# Shaping a nanobody against a helix-turn-helix regulator

The surface covered by the nanobody lay mostly near the N-terminus of its target, a helix-turn-helix transcriptional regulator from Eubacteriales. It combined a hydrophobic patch of tryptophan, alanine and isoleucine with several basic side chains and a loop offering backbone hydrogen bonds.

Target sequence: MKWKLAACRINKGLKQKEVAELMHTSNTTIVNHETGKVKPTIAQLKMYSQIYGIPENDIDCEIRK

Starting nanobody: QVQLQESGGGLVEAGGSLRLSCLGSGLISSLDLVGWFRQAPGKEREFVASIEWGSGDTNYADSVKGRFTISRDNAKNTVYLQMSSLKPEDTAVYYCAGDRYGDYNVWGQGTQVTVSS

Folding the sequences together gives this model.
């Protein structure tokens, strides 16, 4: 099963700004990941997996547009 | 702030169909993303489907793809989840949830769907 990043965040009840703080990055970076403008690095994907409690293989972070 | 309320849950036989509704108390179109999640007893909540309000783009969990359809009706201020070919494993509390441009998210109270064999 694959979750979009925004769905993961909503499931945890988090704002994009809160995720940016946990990821040690900008809010713009979170927005770009969620909209598919930028693919997260391997390290960022691991951080998302830890924050959201969802295995890396179940997160869909592919580029769109 | 928009509030969400689910309806349309109930008991249905396997192979049957059911349509869930998610009604907004304010303009649901103020949310940029609306989706459905579900939680079966003793399991973690999981994503089911989402729709981006502006584009109409949809996304589905693999387990429901081809059986469930998410849609919106702006005139009725409502998002729908049409469920078909229901299985006992689809039994869960279904939640409607939405996100306002990452600024906040809102959740409905949930509606029970029970699929009997």
């Amino acid at each position: 099963m694959k979750w979009k990043l925004a769905a993961c965040r909503i499931n945890k009840g988090l704002k994009q700004k809160e995720v940016a703080e946990l990821m040690h990055t900008s809010n713009t970076t979170i927005v770009n990941h969620e909209t598919g403008k930028v693919k997260p690095t391997i390290a960022q994907l691991k951080m998302y997996s830890q924050i959201y409690g969802i295995p890396e293989n179940d997160i869909d972070c592919e580029i769109r547009k | 702030q928009v509030q969400l309320q689910e309806s349309g849950g109930g008991l249905v036989e396997a192979g049957g169909s059911l349509r869930l509704s998610c009604l907004g108390s304010g303009l649901i179109s103020s949310l940029d993303l609306v989706g459905w999640f579900r939680q079966a007893p003793g399991k973690e909540r999981e994503f089911v489907a989402s729709i981006e309000w502006g584009s109409g783009d949809t996304n589905y969990a693999d387990s429901v793809k081809g059986r469930f359809t998410i849609s919106r009706d702006n005139a009725k201020n409502t998002v729908y989840l049409q469920m078909s070919s229901l299985k006992p494993e689809d039994t869960a509390v279904y939640y409607c949830a939405g996100d306002r441009y990452g600024d906040y998210n809102v959740w409905g109270q949930g509606t029970q769907v029970t699929v009997s064999s």

All structures and outcomes described here were computed, and none was measured in an experiment. Residues are numbered sequentially along each chain, not by an antibody scheme.

In the starting model, binder framework residues Phe37, Phe47 and Trp107 covered target Trp3, Ala7, Ile10 and Asn11, while binder Arg45 hydrogen-bonded to that asparagine. CDR2 lay by target Lys4 and Arg64, and CDR3 ran from target Arg9 to Gln16. Each design was made from, and compared with, the best one so far, called the baseline.

## Design 1: D99M/N105T

The paired CDR3 replacements D99M/N105T were predicted to be strongly deleterious. Binder Asp99 had formed a salt bridge with target Arg9 and rested against Ile10, while binder Asn105 had touched target Gly13 and hydrogen-bonded to the Leu14 backbone. The variant could not be placed reliably. Losing the charge pair was a plausible cause, but neither replacement was tested alone.

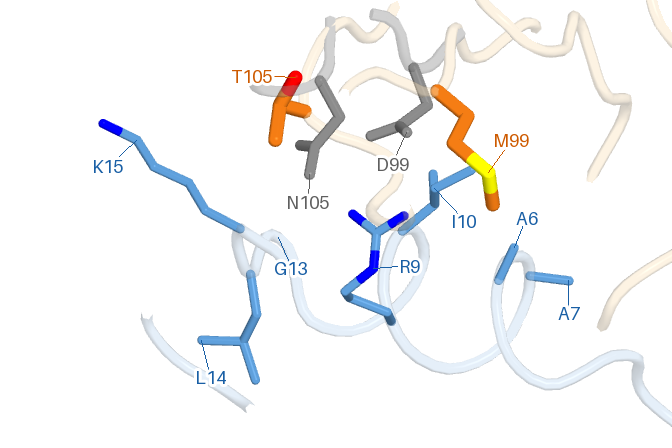
D99M/N105T overlaid on the earlier pose, with old side chains in gray, new ones in orange and target residues, including Arg9, Ile10, Gly13 and Leu14, in blue. Here and below, any dashes link polar atoms that lie close in one sampled model; a bond that most other predictions lack is treated as absent in the text.

## Design 2: L33I/N105L

Combining L33I in CDR1 with N105L was also predicted to be strongly deleterious, and no dependable complex emerged. Binder Leu33 had only grazed target Ala6 and Ile10. Leucine at 105 could not supply a side-chain hydrogen bond to target Leu14, which may have mattered, although the two effects were inseparable.

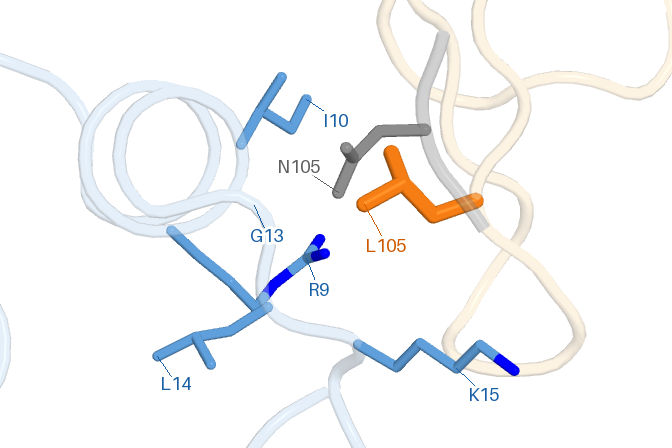
N105L beside target Gly13, Leu14 and Lys15.

## Design 3: G102T

For G102T, in CDR3, the prediction was deleterious. Binder Gly102 had shared a backbone-to-backbone hydrogen bond with target Gln16, whereas the threonine variant had no trustworthy placement. Threonine branches at its beta carbon and may have restricted the loop's shape.

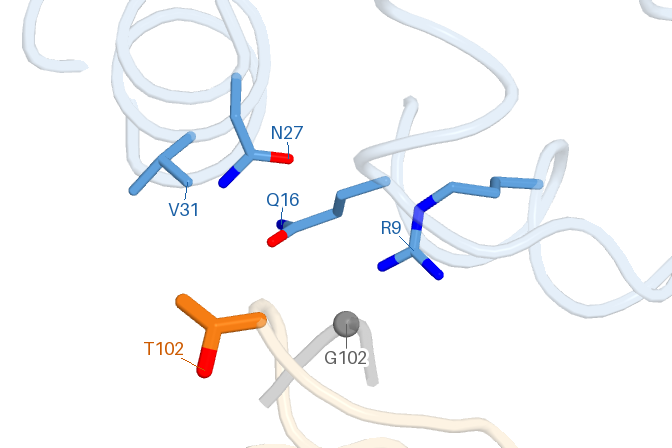
G102T among target Arg9, Gln16, Asn27 and Val31.

## Design 4: Y101H

The neighboring replacement Y101H was predicted to be deleterious. Both the old tyrosine and the smaller histidine made only marginal contact with target Gln16, so the contacts did not explain the loss.

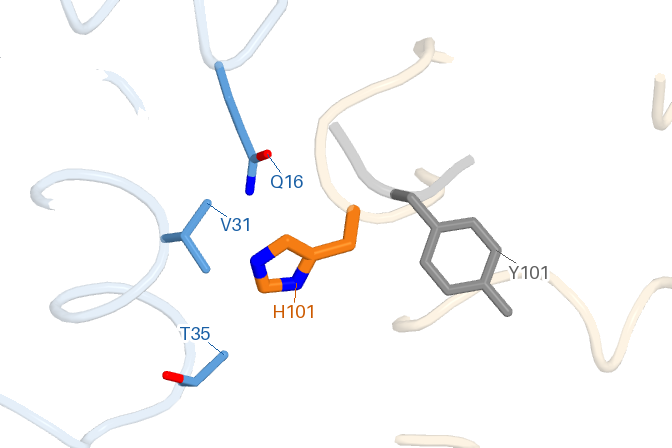
Y101H with target Gln16, Val31 and Thr35.

## Design 5: G102D

Introducing a charge through G102D had a deleterious predicted effect. Binder Asp102 hydrogen-bonded to target Asn27, and binder Tyr101 settled against target Gln16, but glycine's backbone bond to Gln16 disappeared. The gains perhaps failed to repay that loss and the cost of stripping water from a carboxylate.

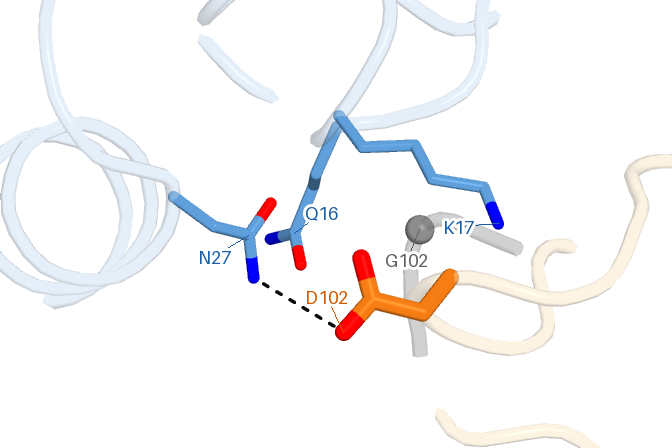
G102D near target Gln16, Lys17 and Asn27, with the old binder overlaid on the new pose.

## Design 6: Y101W

Y101W was predicted to be deleterious. Despite its larger ring, tryptophan merely brushed target Gln16, as tyrosine had, leaving no evident explanation. The starting nanobody remained the baseline.

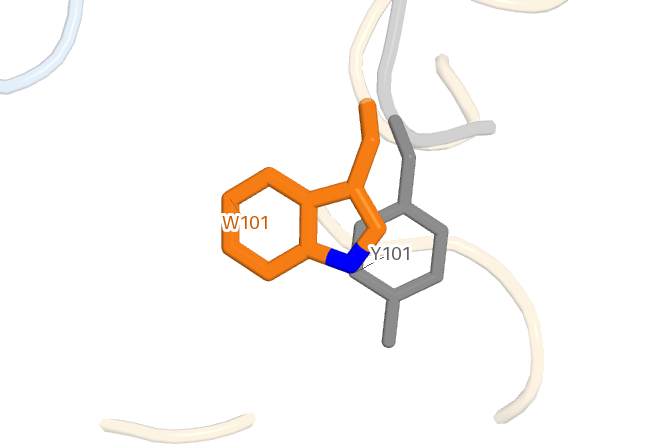
Y101W, with no target residue near enough to be drawn.

## Design 7: N59D/G102Y

Together, N59D in CDR2 and G102Y were predicted to be strongly beneficial. Binder Asp59 kept asparagine's contact with target Lys4 and formed a salt bridge with Arg64, which lost its pairing with binder Glu52. Binder Tyr102 retained a backbone hydrogen bond to target Gln16 and added packing against Asn27 and Val31.

Elsewhere, binder Tyr101 now lay against target Gln16 and Val31, and binder Ala61 left target Met1. Fuller coverage around Val31 probably helped, but neither replacement could take sole credit. Both entered the baseline.

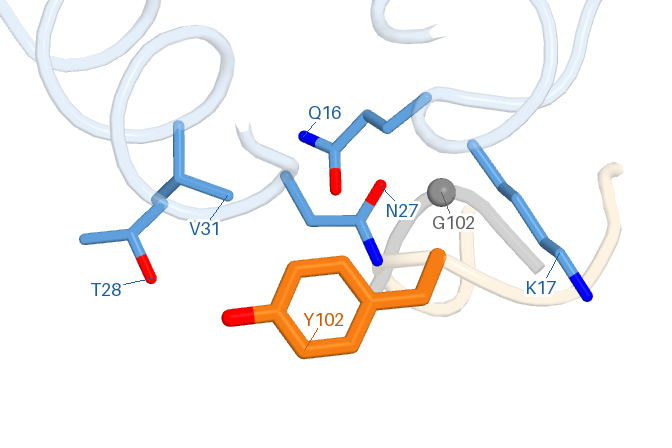
G102Y with target Gln16, Asn27 and Val31, the old binder being overlaid on the new pose.

## Design 8: D59F

D59F was predicted to be beneficial and was carried forward. Binder Phe59 gave up the salt bridge to target Arg64 but spread across Lys2, Trp3, Lys4 and Asp60. Target Lys4 also gained packing from binder Leu33 and Phe47 and a salt bridge with Glu52, while binder Asn105 lost contact with target Gly13.

Lysine has a long hydrocarbon stem beneath its charge, which may explain why an aromatic ring suited this basic region.

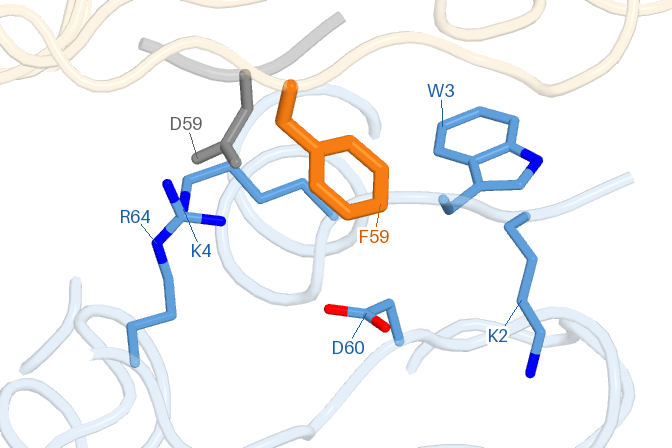
D59F among target Lys2, Trp3, Lys4, Asp60 and Arg64.

## Design 9: D103H

In CDR3, D103H was predicted to be strongly deleterious. Either side chain scarcely reached target Lys15. Binder Phe59 lost target Lys2, binder Asn105 regained target Gly13, and binder Asp99 no longer sat near the like-charged target Glu34. These small shifts did not account for so large an effect, though aspartate may have offered longer-range attraction to the basic surface.

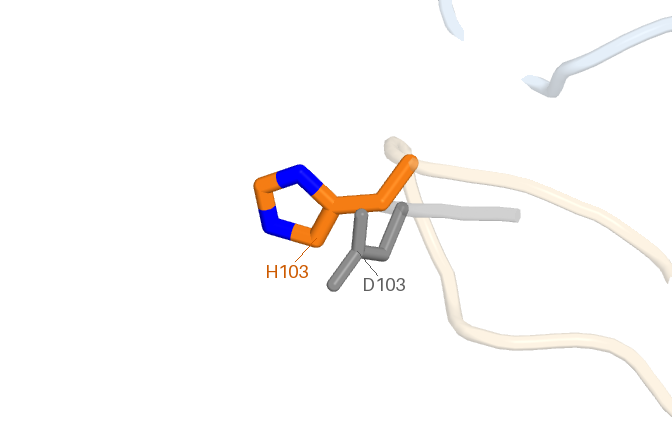
D103H, with no target residue within drawing distance.

## Design 10: D99P/Y102N

A strongly deleterious outcome was predicted for D99P/Y102N, with no reliable arrangement of the partners. Proline removed the charge that had paired with target Arg9 and constrained the backbone. Asparagine replaced the ring that had covered target Asn27 and Val31. Either change could have been responsible.

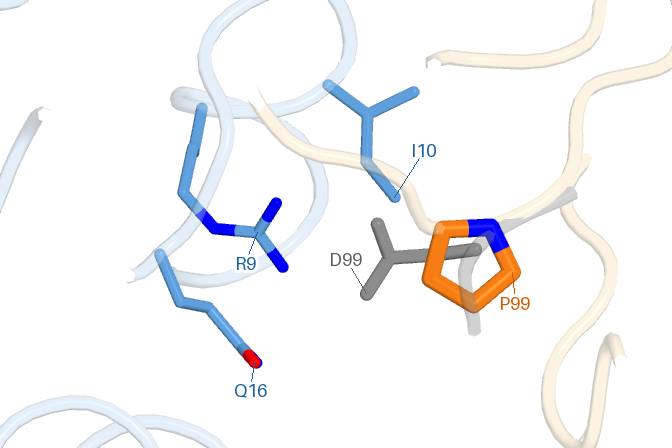
D99P overlaid on the earlier pose, beside target Arg9, Ile10 and Gln16.

## Design 11: Y102P

Y102P was predicted to be strongly deleterious. Binder Pro102 made backbone hydrogen bonds with target Gln16 and Lys17 and still touched Asn27, and binder Asp103 gained contact with target Lys17. However, tyrosine's packing against target Val31 was gone, suggesting that backbone bonds could not substitute for hydrophobic reach.

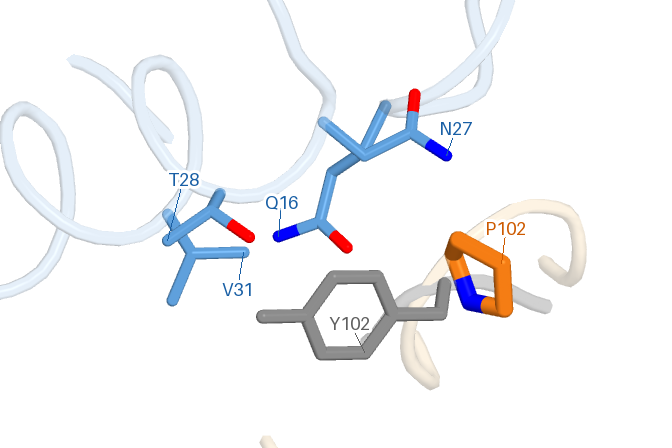
Y102P with target Gln16, Asn27, Thr28 and Val31.

## Design 12: Y101S

Removing a ring through Y101S was predicted to be strongly deleterious. In this baseline, binder Tyr101 lay against target Gln16, Val31 and Thr35, whereas serine hardly reached Gln16. Binder Tyr102 also lost its backbone bond to that glutamine. Gains elsewhere, including a backbone bond between binder Asp103 and target Lys15, apparently did not compensate.

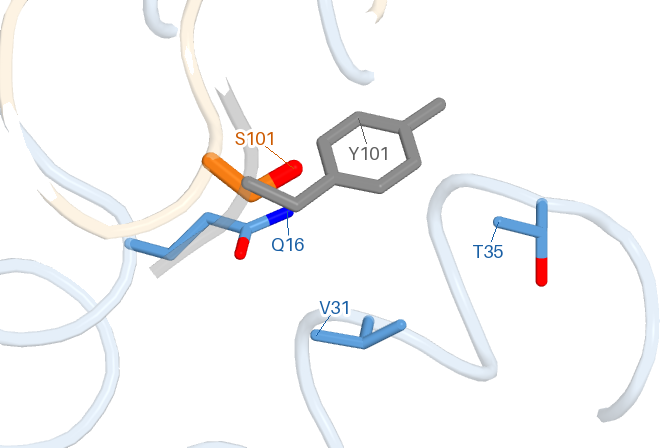
Y101S beside target Gln16, Val31 and Thr35.

## Design 13: D99E

The charge-preserving replacement D99E was predicted to be strongly deleterious. Binder Asp99 had paired with target Arg9 and touched Ile10, close to the acidic Glu34. With one extra methylene, no convincing complex formed. This isolated change suggested that the site depended on the carboxylate's exact position.

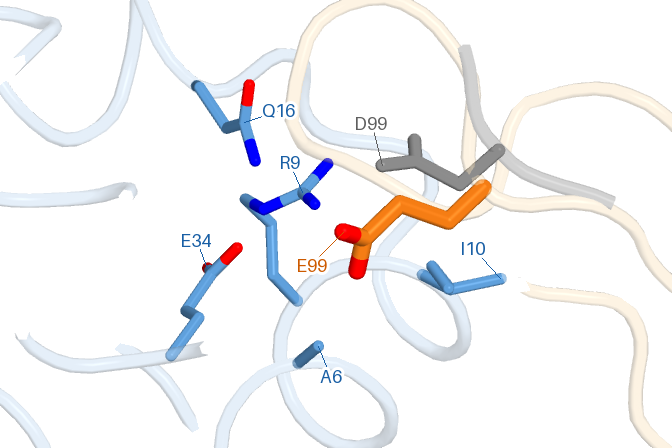
D99E overlaid on the earlier pose, near target Arg9, Ile10 and Glu34.

## Design 14: F59Y

Adding a hydroxyl with F59Y was predicted to be deleterious. Binder Tyr59 kept target Lys4 and Asp60, hydrogen-bonded to the latter and reached Arg64, but lost Lys2 and Trp3. The new polar bond was perhaps worth less than the packing it displaced, and Phe59 stayed.

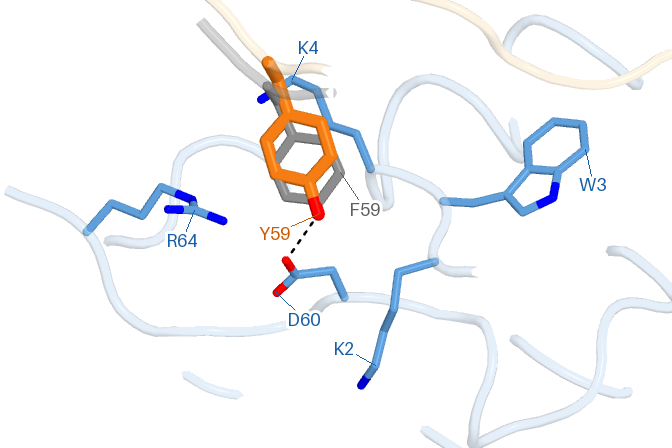
F59Y among target Lys2, Trp3, Lys4, Asp60 and Arg64.

## Design 15: Y102L

Y102L was predicted to be beneficial and joined the baseline. Binder Leu102 preserved the backbone bond to target Gln16 and the packing against Asn27 and Val31. It added a backbone bond to target Lys17 and close contact with both Gln16 and Lys17. Leucine seemed long enough to reach Val31 yet compact enough to let the loop sit snugly.

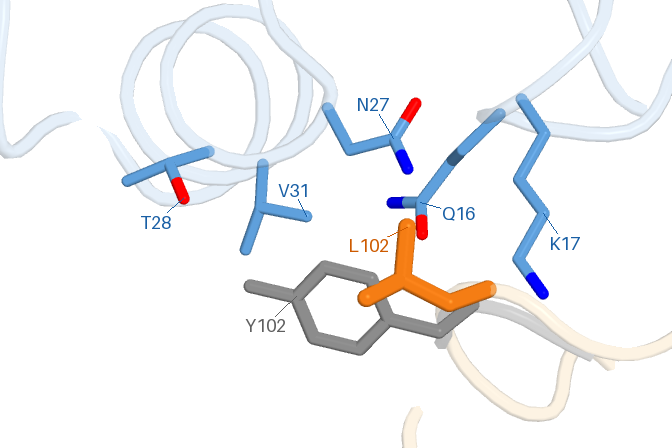
Y102L with target Gln16, Lys17, Asn27 and Val31.

## Design 16: F59I/L102V

For F59I/L102V, the prediction was strongly deleterious, and the binder's placement became uncertain. Isoleucine removed the ring that had covered target Trp3, Lys4 and Asp60, while valine shortened the side chain facing target Asn27 and Val31. Valine is beta-branched, like the threonine tried earlier, but its contribution was not isolated.

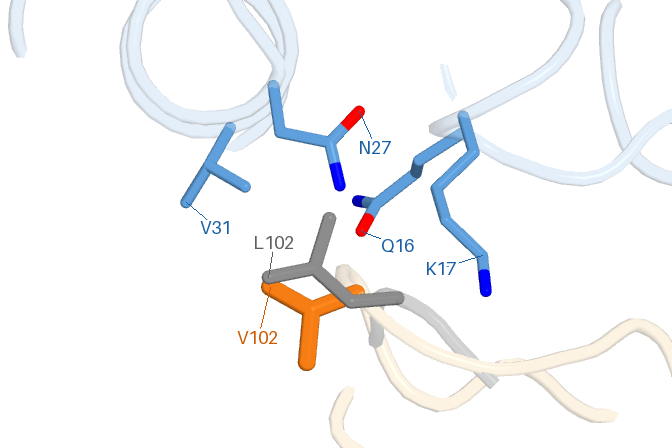
L102V beside target Gln16, Lys17, Asn27 and Val31.

## The resulting nanobody: N59F/G102L

Design 15 was the best overall. Its two net replacements, N59F/G102L, were together predicted to be strongly beneficial relative to the start, and its interface was modelled with confidence.

Final sequence: QVQLQESGGGLVEAGGSLRLSCLGSGLISSLDLVGWFRQAPGKEREFVASIEWGSGDTFYADSVKGRFTISRDNAKNTVYLQMSSLKPEDTAVYYCAGDRYLDYNVWGQGTQVTVSS

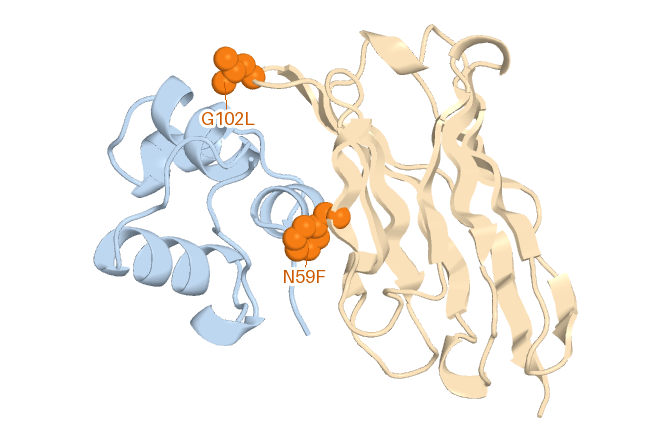
The whole final complex, with the target in pale blue, the binder in pale orange and the N59F/G102L side chains as orange spheres.

## What this target wanted from a binder

The predictions favored nonpolar packing on both sides of an unchanged framework core, where binder Phe37, Arg45, Phe47 and Trp107 engaged target Trp3, Ala7, Ile10 and Asn11. Binder position 59 did best with phenylalanine against target Trp3 and Lys4, with binder Glu52 pairing with the lysine's charge. Position 102 did best with leucine, which reached target Val31 while its backbone bonded to Gln16 and Lys17.

They also favored keeping the short acidic binder Asp99 opposite target Arg9, tyrosine at 101 and aspartate at 103. Binder Asn105, bonded to the target Leu14 backbone, appeared worth retaining, although it was only changed in pairs. Choices to avoid were a longer acid at 99, histidine, tryptophan or serine at 101, threonine, aspartate or proline at 102, histidine at 103, and a hydroxyl on the ring at 59.